Q: The target is a DinB family protein from an unclassified Shewanella, with this sequence: MLTHYISTIDQGVAFLARLKEHEYCQLADGIPSSIGSHTRHILDHFISLQTSLDTGVVDYEVRQRGALLETSLTEALSQFAEVRRWILGLNAMTITKIVRVNADIGIHESHIIQVDSTLSRELMFACSHAIHHYSTLKTIYQLMGGVTSAEFGLAPSTASFNRNQCAH

The starting minibinder is: SPPLTPEEVAEELEQVRVLLRFYEEVVKEAEERNADERFKQKQRAILEQIAAQLRELADRNPGNEEARRLLARFEALIERLQ

Predicted structure:
């Protein structure tokens, strides 16, 4: 379980390590959001989970460092490193803790509900959310002329399927 | 390419310092768990890419001793993954 969380973080850092500073905020033709915007969404989810251990509440709608994480590659890398250290420090009692999740289910107007979950379930969600954003980051970077690994942005089940196909 | 300003060099070196701390932990973990050769090869490839970028920075800024010192530390990480 922790291996999957760490691998998700490490994929993000390996991708960001390829970038020049100016590429972090750059907009590719036809895509209205930067690598920095997607990276901030990823990090805000993990930060919300880290914060929930003190508050008991996960609120994915709260933006704590959004602008800086969106514009500074160095700050984003530092924050990934911080999240990684936090995840490595988790134990079985902590990951099974009940957390309350604030969810906005409104389409045209805000409608907040609260649901119970566990930290481990929400970490799995944050990882799936990150992998979805990694797929978009791959597209943005390729439109800018960059090269990524074939595995970047693939869901774990898709990556496993592809390896099994090649084994034959 | 035109040379970077001192401020641009300092910014790139800060990013490199963050990456160094990150990959020092990755390499330490790989040693502790006896990571397989496929994992180690992937990490070496990433570290070699970072080292190549840093070597270019150091070559274009020969008075910057920190760039050379950081490069030596990345090269040491690559050796630890042999």
């Amino acid at each position: 379980m922790l291996t999957h969380y760490i691998s998700t973080i490490d994929q993000g850092v390996a991708f960001l390590a390829r970038l020049k500073e100016h590429e972090y905020c750059q907009l590719a033709d036809g895509i209205p959001s930067s690598i920095g915007s997607h990276t901030r969404h990823i990090l805000d989810h993990f930060i919300s989970l880290q914060t929930s251990l003190d508050t008991g509440v996960v609120d994915y709608e709260v933006r704590q460092r959004g602008a800086l994480l969106e514009t500074s590659l160095t700050e984003a890398l530092s924050q990934f490193a911080e999240v990684r250290r936090w995840i490595l420090g988790l134990n079985a009692m902590t990951i099974t803790k009940i957390v309350r999740v604030n969810a906005d289910i409104g389409i045209h107007e805000s409608h907040i509900i609260q649901v119970d979950s566990t930290l481990s379930r929400e970490l799995m969600f944050a990882c799936s959310h990150a992998i979805h954003h990694y797929s978009t980051l791959k597209t943005i970077y390729q439109l800018m002329g960059g090269v990524t690994s074939a595995e970047f942005g693939l869901a774990p089940s898709t990556a496993s399927f592809n390896r099994n196909q090649c084994a034959h | 390419s035109p040379p970077l300003t001192p401020e641009e060099v300092a910014e790139e070196l800060e990013q490199v310092r963050v990456l160094l701390r990150f990959y020092e932990e990755v390499v330490k973990e790989a040693e502790e768990r006896n990571a397989d050769e496929r994992f180690k090869q992937k990490q070496r490839a990433i570290l070699e890419q970072i080292a190549a970028q840093l070597r270019e920075l150091a070559d274009r800024n020969p008075g910057n001793e920190e760039a050379r010192r950081l490069l030596a530390r990345f090269e040491a990480l690559i050796e630890r993954l042999q």

A: Every structure and binding outcome here is a computer prediction, not a measurement.

Q: The first candidate is L19F, in the binder's first helix, where leucine rests against the target's A17 and L77. Is it predicted to help or hurt?

A: It hurts badly, and the starting design remains the incumbent. No reliable bound arrangement emerges. A rigid aromatic ring may be a poor fit for the space leucine fills.

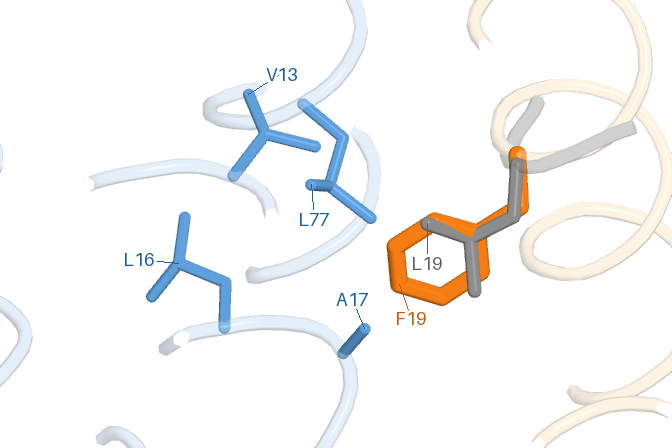
L19F near target V13, L16, A17 and L77, with the old side chain gray, the new one orange and target residues blue. The close-ups each come from a single predicted structure, whose polar contacts are dashed; the discussion ignores those that don't recur across predictions.

Q: Also in the first helix, E14 only grazes the target's T74. Should E14A be considered a predicted gain of binding?

A: Yes, and it joins the incumbent. Alanine likewise only grazes T74, so contacts don't explain the gain. Its strong preference for helices might contribute.

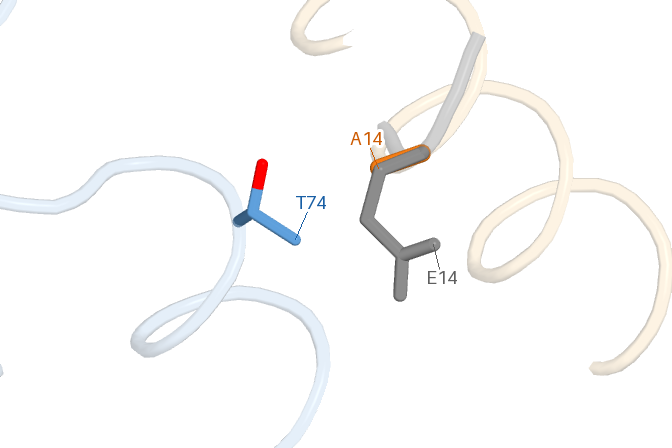
E14A beside target T74.

Q: In the binder's second helix, K42 forms a salt bridge with the target's E151. Is K42Y expected to bind worse?

A: Yes, worse, so lysine stays. Tyrosine gives up the bridge and merely brushes the target's D10, Q11 and A14. A new salt bridge between binder E12 and target K20 evidently fails to compensate.

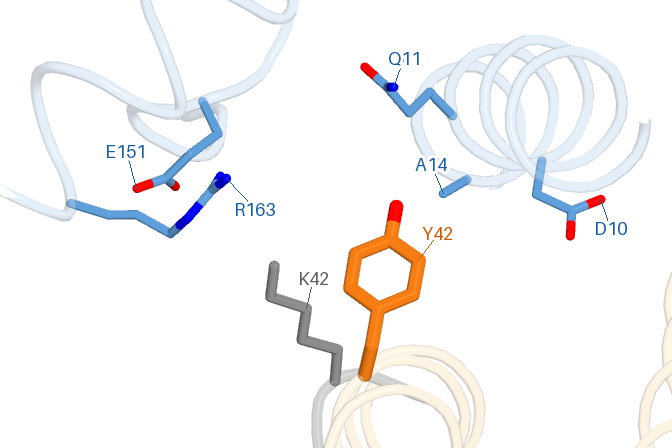
K42Y with target D10, Q11, A14, E151 and R163.

Q: Further along that helix, Q49 lies against the target's R18. Which is predicted to bind more tightly, Q49M or the incumbent?

A: Q49M, which is carried forward. Methionine keeps the R18 contact and also reaches the target's A17. A flexible, nonpolar side chain probably suits the surface formed by alanine's methyl group and arginine's hydrocarbon stem.

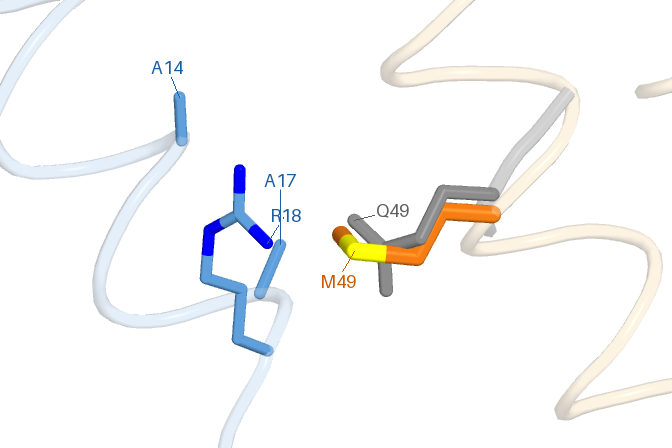
Q49M with target A14, A17 and R18.

Q: In this incumbent's model, K42 has no lasting contact with the target. Does K42Y now help or hurt predicted binding?

A: It hurts, and is discarded. Tyrosine only skims the target's Q11 and A14. With no steady bridge to lose this time, the contacts leave the cost unexplained; the ring may simply sit poorly here.

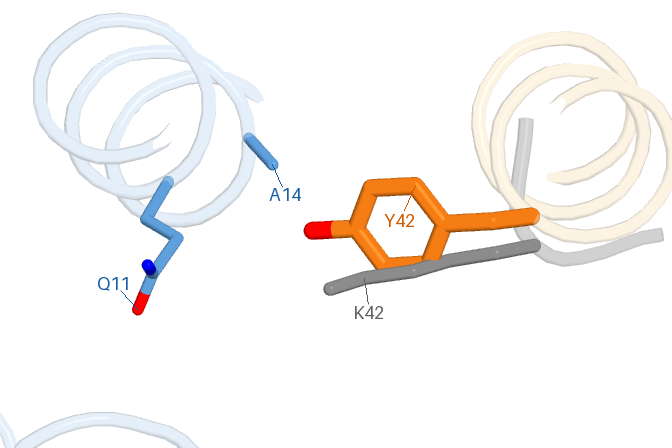
K42Y near target Q11 and A14.

Q: V18, in the first helix, leans on the target's L77. Should V18G count as a predicted gain of binding?

A: No, it is a large loss, with no trustworthy placement on the target, and valine stays. Glycine has no side chain to cover L77 and tends to destabilize helices, either of which could be responsible.

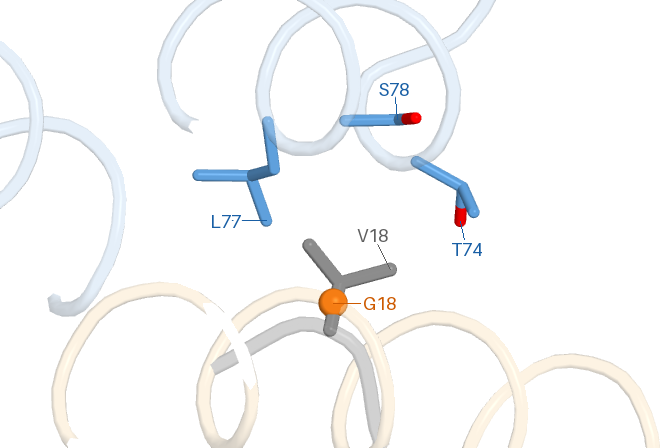
V18G with target T74, L77 and S78.

Q: The next candidate pairs F22N with R38A. In the first helix, F22 nestles among the target's D10, V13, A81 and R84. In the second, R38 bridges to target E151 and lies against the similarly charged R163. Is the pair expected to bind worse?

A: Yes, far worse, and neither mutation is kept. The complex cannot be modelled with confidence. Replacing a broad ring with small, polar asparagine plausibly strips away important packing, though this candidate cannot separate the two effects.

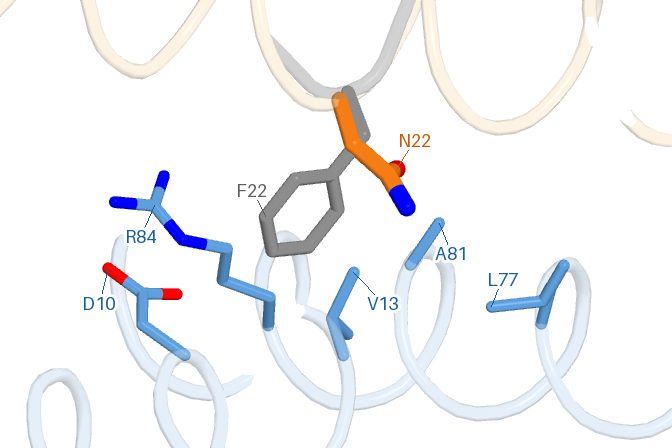
F22N overlaid on the incumbent's pose, with target D10, V13, L77, A81 and R84.

Q: Now F22Y alters that same ring, while R68K changes a third-helix residue with no persistent target contact. Which has the tighter predicted binding, this candidate or the incumbent?

A: The candidate, so both mutations are carried forward. Tyrosine retains phenylalanine's contacts and adds a hydrogen bond to the target's D10, while K68 stays out of the interface. A hydroxyl meeting a carboxylate is an appealing explanation, but neither mutation is tested alone.

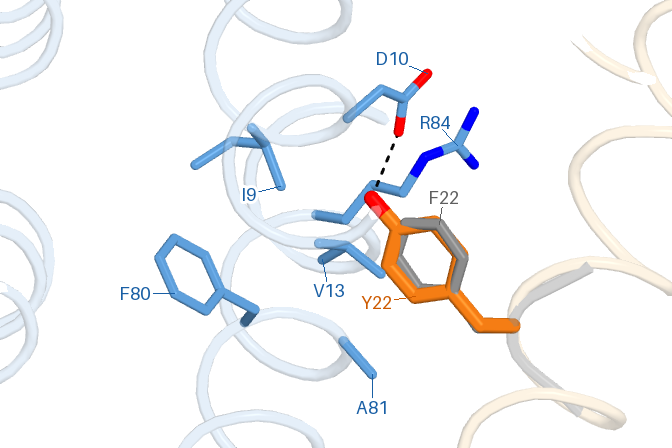
F22Y among target I9, D10, V13, F80, A81 and R84.

Q: Q15, in the first helix, hydrogen-bonds to the target's E21 and touches L73, T74 and L77. Does Q15R, combined with Y22F at the ring bonded to target D10, help or hurt in the predictions?

A: Neither, and the incumbent stands. Arginine forms a salt bridge with E21 and keeps L73 and L77, but loses T74. Phenylalanine keeps the ring's packing without the D10 bond. The effects may offset each other, or both may be small.

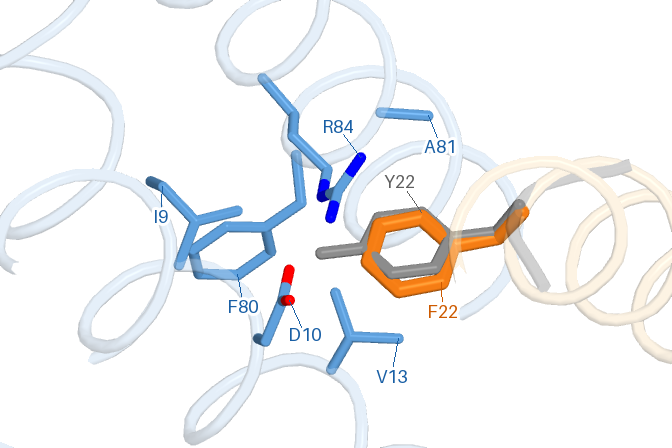
Y22F among target I9, D10, V13, F80, A81 and R84.

Q: R38I, on its own, replaces the arginine that meets the target's E151 and R163. Is that a predicted gain of binding?

A: No, it is neutral, and arginine stays. Isoleucine makes no steady target contact. Perhaps arginine's attraction to E151 is balanced by repulsion from R163. This also makes F22N the likelier cause of the earlier loss with R38A.

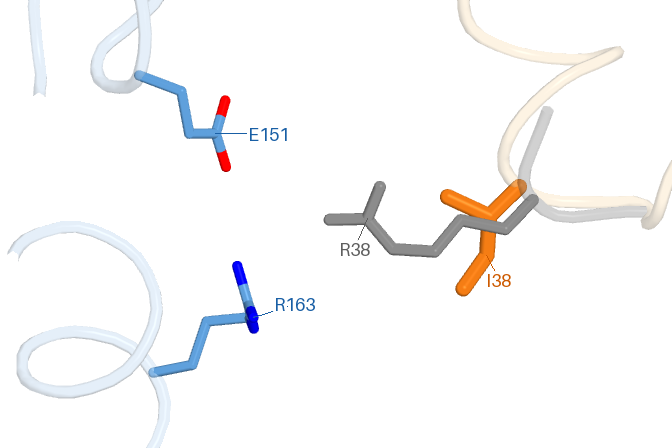
R38I with target E151 and R163.

Q: Q15T with R38S shortens both the glutamine bonded to target E21 and the arginine bridging to target E151. Is this candidate expected to bind worse?

A: No, about equally, and it is not adopted. Threonine hydrogen-bonds to the target's E21 and T74 and still touches L73, but loses L77. Serine has no lasting target contact, and binder E11 loses its own bond to T74. Position 15 seems to accept different polar partners for E21.

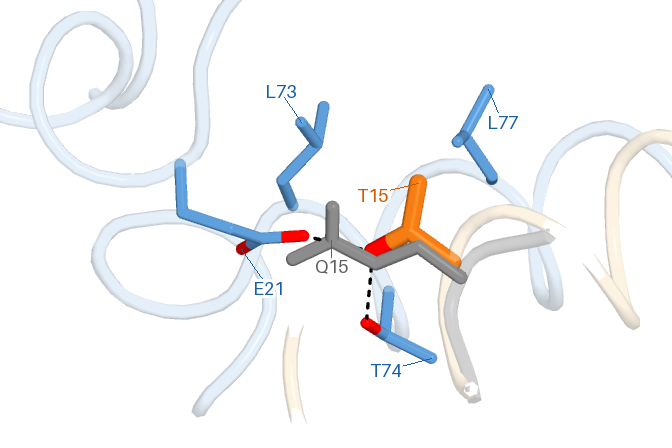
Q15T with target E21, L73, T74 and L77.

Q: L19M puts a flexible chain in place of the leucine touching the target's A17 and L77. Which is predicted to hold the target more tightly, L19M or the incumbent?

A: The incumbent, by a wide margin. Methionine keeps A17 but loses L77. Hydrogen bonds also disappear from binder E11 to target T74 and from binder Q53 to the backbone of target R18. Leucine's branched shape may seat the binder in a way that supports those contacts.

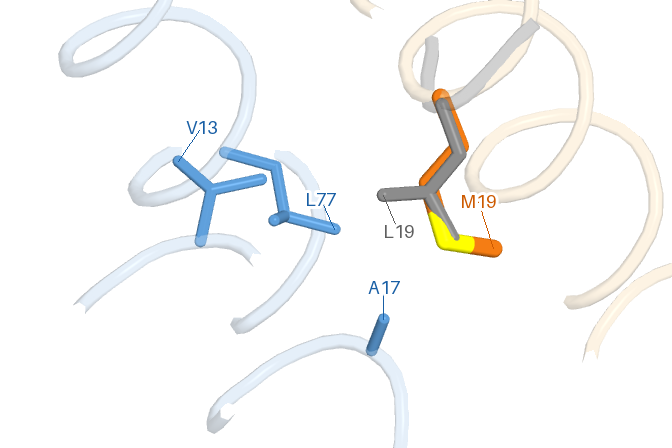
L19M with target V13, A17 and L77.

Q: I50, in the second helix, also touches the target's A17. Does I50M help or hurt modelled binding?

A: Neither, so isoleucine stays. Methionine maintains the A17 contact, although binder Y23 loses touch with target V13. This position appears less particular about shape than position 19.

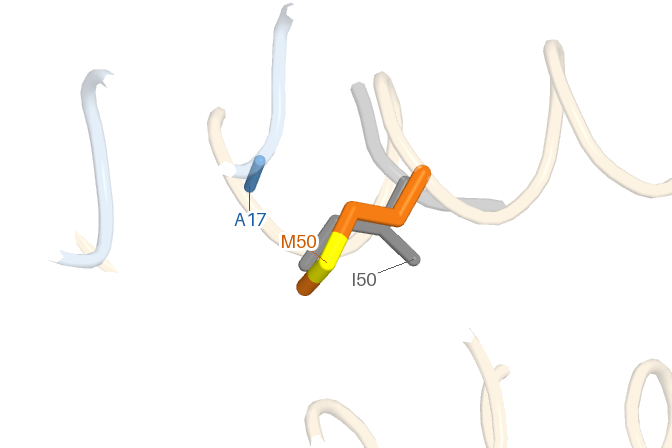
I50M beside target A17.

Q: With L19 still against the target's A17 and L77, should L19F be considered a predicted gain of binding in the present incumbent?

A: No, it is a large loss, and leucine stays. The ring touches the target's V13 and L16 as well as A17 and L77, but hydrogen bonds vanish from binder Q15 to target E21 and from binder Q53 to the backbone of target R18. As with methionine, a different shape seems to disturb the surrounding fit, despite the extra contacts.

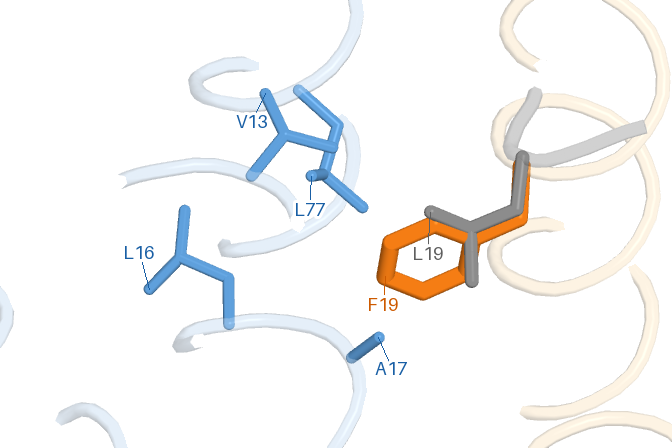
L19F with target V13, L16, A17 and L77.

Q: Y22F, at the ring bonded to target D10, now comes with N34D, at a binder loop residue with no steady target contact. Is the pair expected to bind worse?

A: Yes, worse, and both are dropped. Phenylalanine keeps its packing but loses the hydrogen bond, while D34 stays clear of the target. That fits a useful role for the hydroxyl, although the added negative charge could also matter, and Y22F was neutral alongside Q15R.

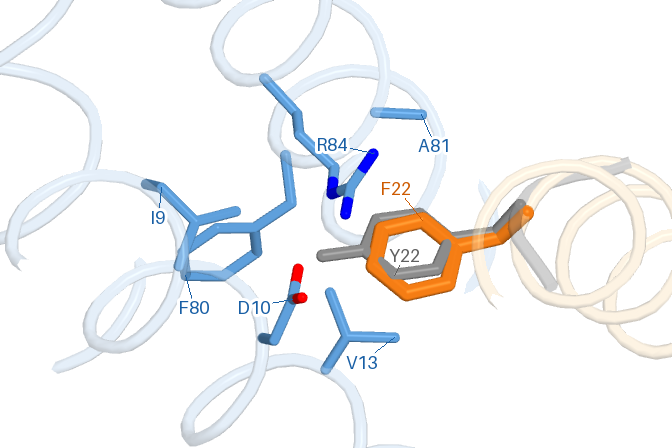
Y22F with target I9, D10, V13, F80, A81 and R84.

Q: In the incumbent's second helix, K42 again bridges to the target's E151, and Q53 hydrogen-bonds to the backbone of target R18. Which is predicted to bind more tightly, K42Y with Q53Y or the incumbent?

A: The incumbent, by far. The candidate has no dependable bound position. Two bulky rings may fit poorly where flexible polar side chains were, but K42Y is already unfavorable alone, so Q53Y's share is unknown.

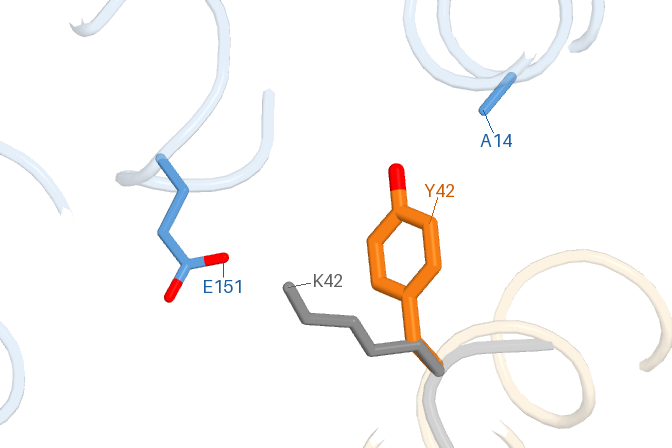
K42Y overlaid on the incumbent's pose, with target A14 and E151.

Q: E29, in the first helix, forms a salt bridge with the target's R84. Does E29R help or hurt predicted binding?

A: It hurts severely, leaving no convincing model of the complex, and glutamate stays. Reversing the charge probably turns attraction to R84 into repulsion.

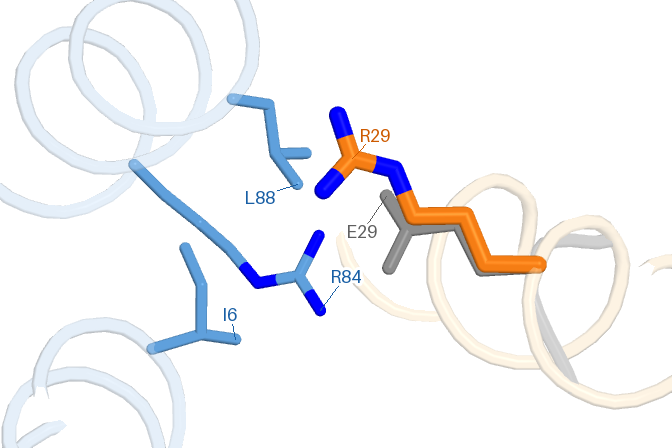
E29R overlaid on the incumbent's pose, with target I6, R84 and L88.

Q: Which design comes out best overall?

A: The incumbent carrying E14A, Q49M, F22Y and R68K. It is predicted to bind far better than the start, with a confidently modelled interface. Its sequence is: SPPLTPEEVAEELAQVRVLLRYYEEVVKEAEERNADERFKQKQRAILEMIAAQLRELADRNPGNEEAKRLLARFEALIERLQ

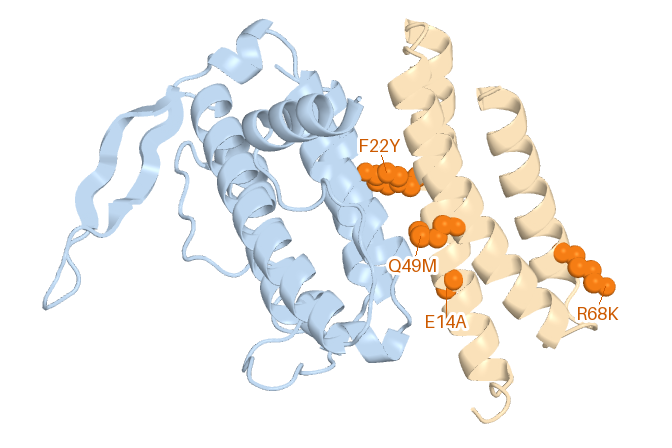
The final complex, with the target pale blue, the binder pale orange and side chains that differ from the start shown as orange spheres.

Q: What does this target want from a binder?

A: The predictions favor a closely fitted hydrophobic center on the binder's first helix: valine at 18 against target L77, leucine at 19 against target A17 and L77, and an aromatic ring at 22 against target V13, A81 and R84. Tyrosine may be the best ring because it also bonds to target D10. On the second helix, they favor methionine at 49 over target A17 and R18, with isoleucine or methionine at 50.

Around that center, they favor a negative charge at 29 facing target R84, lysine over tyrosine at 42, and a polar partner for target E21 at 15. Alanine beats glutamate at 14, while position 38 appears tolerant. They argue against glycine at 18, phenylalanine or methionine at 19, arginine at 29 and, probably, a small polar residue at 22.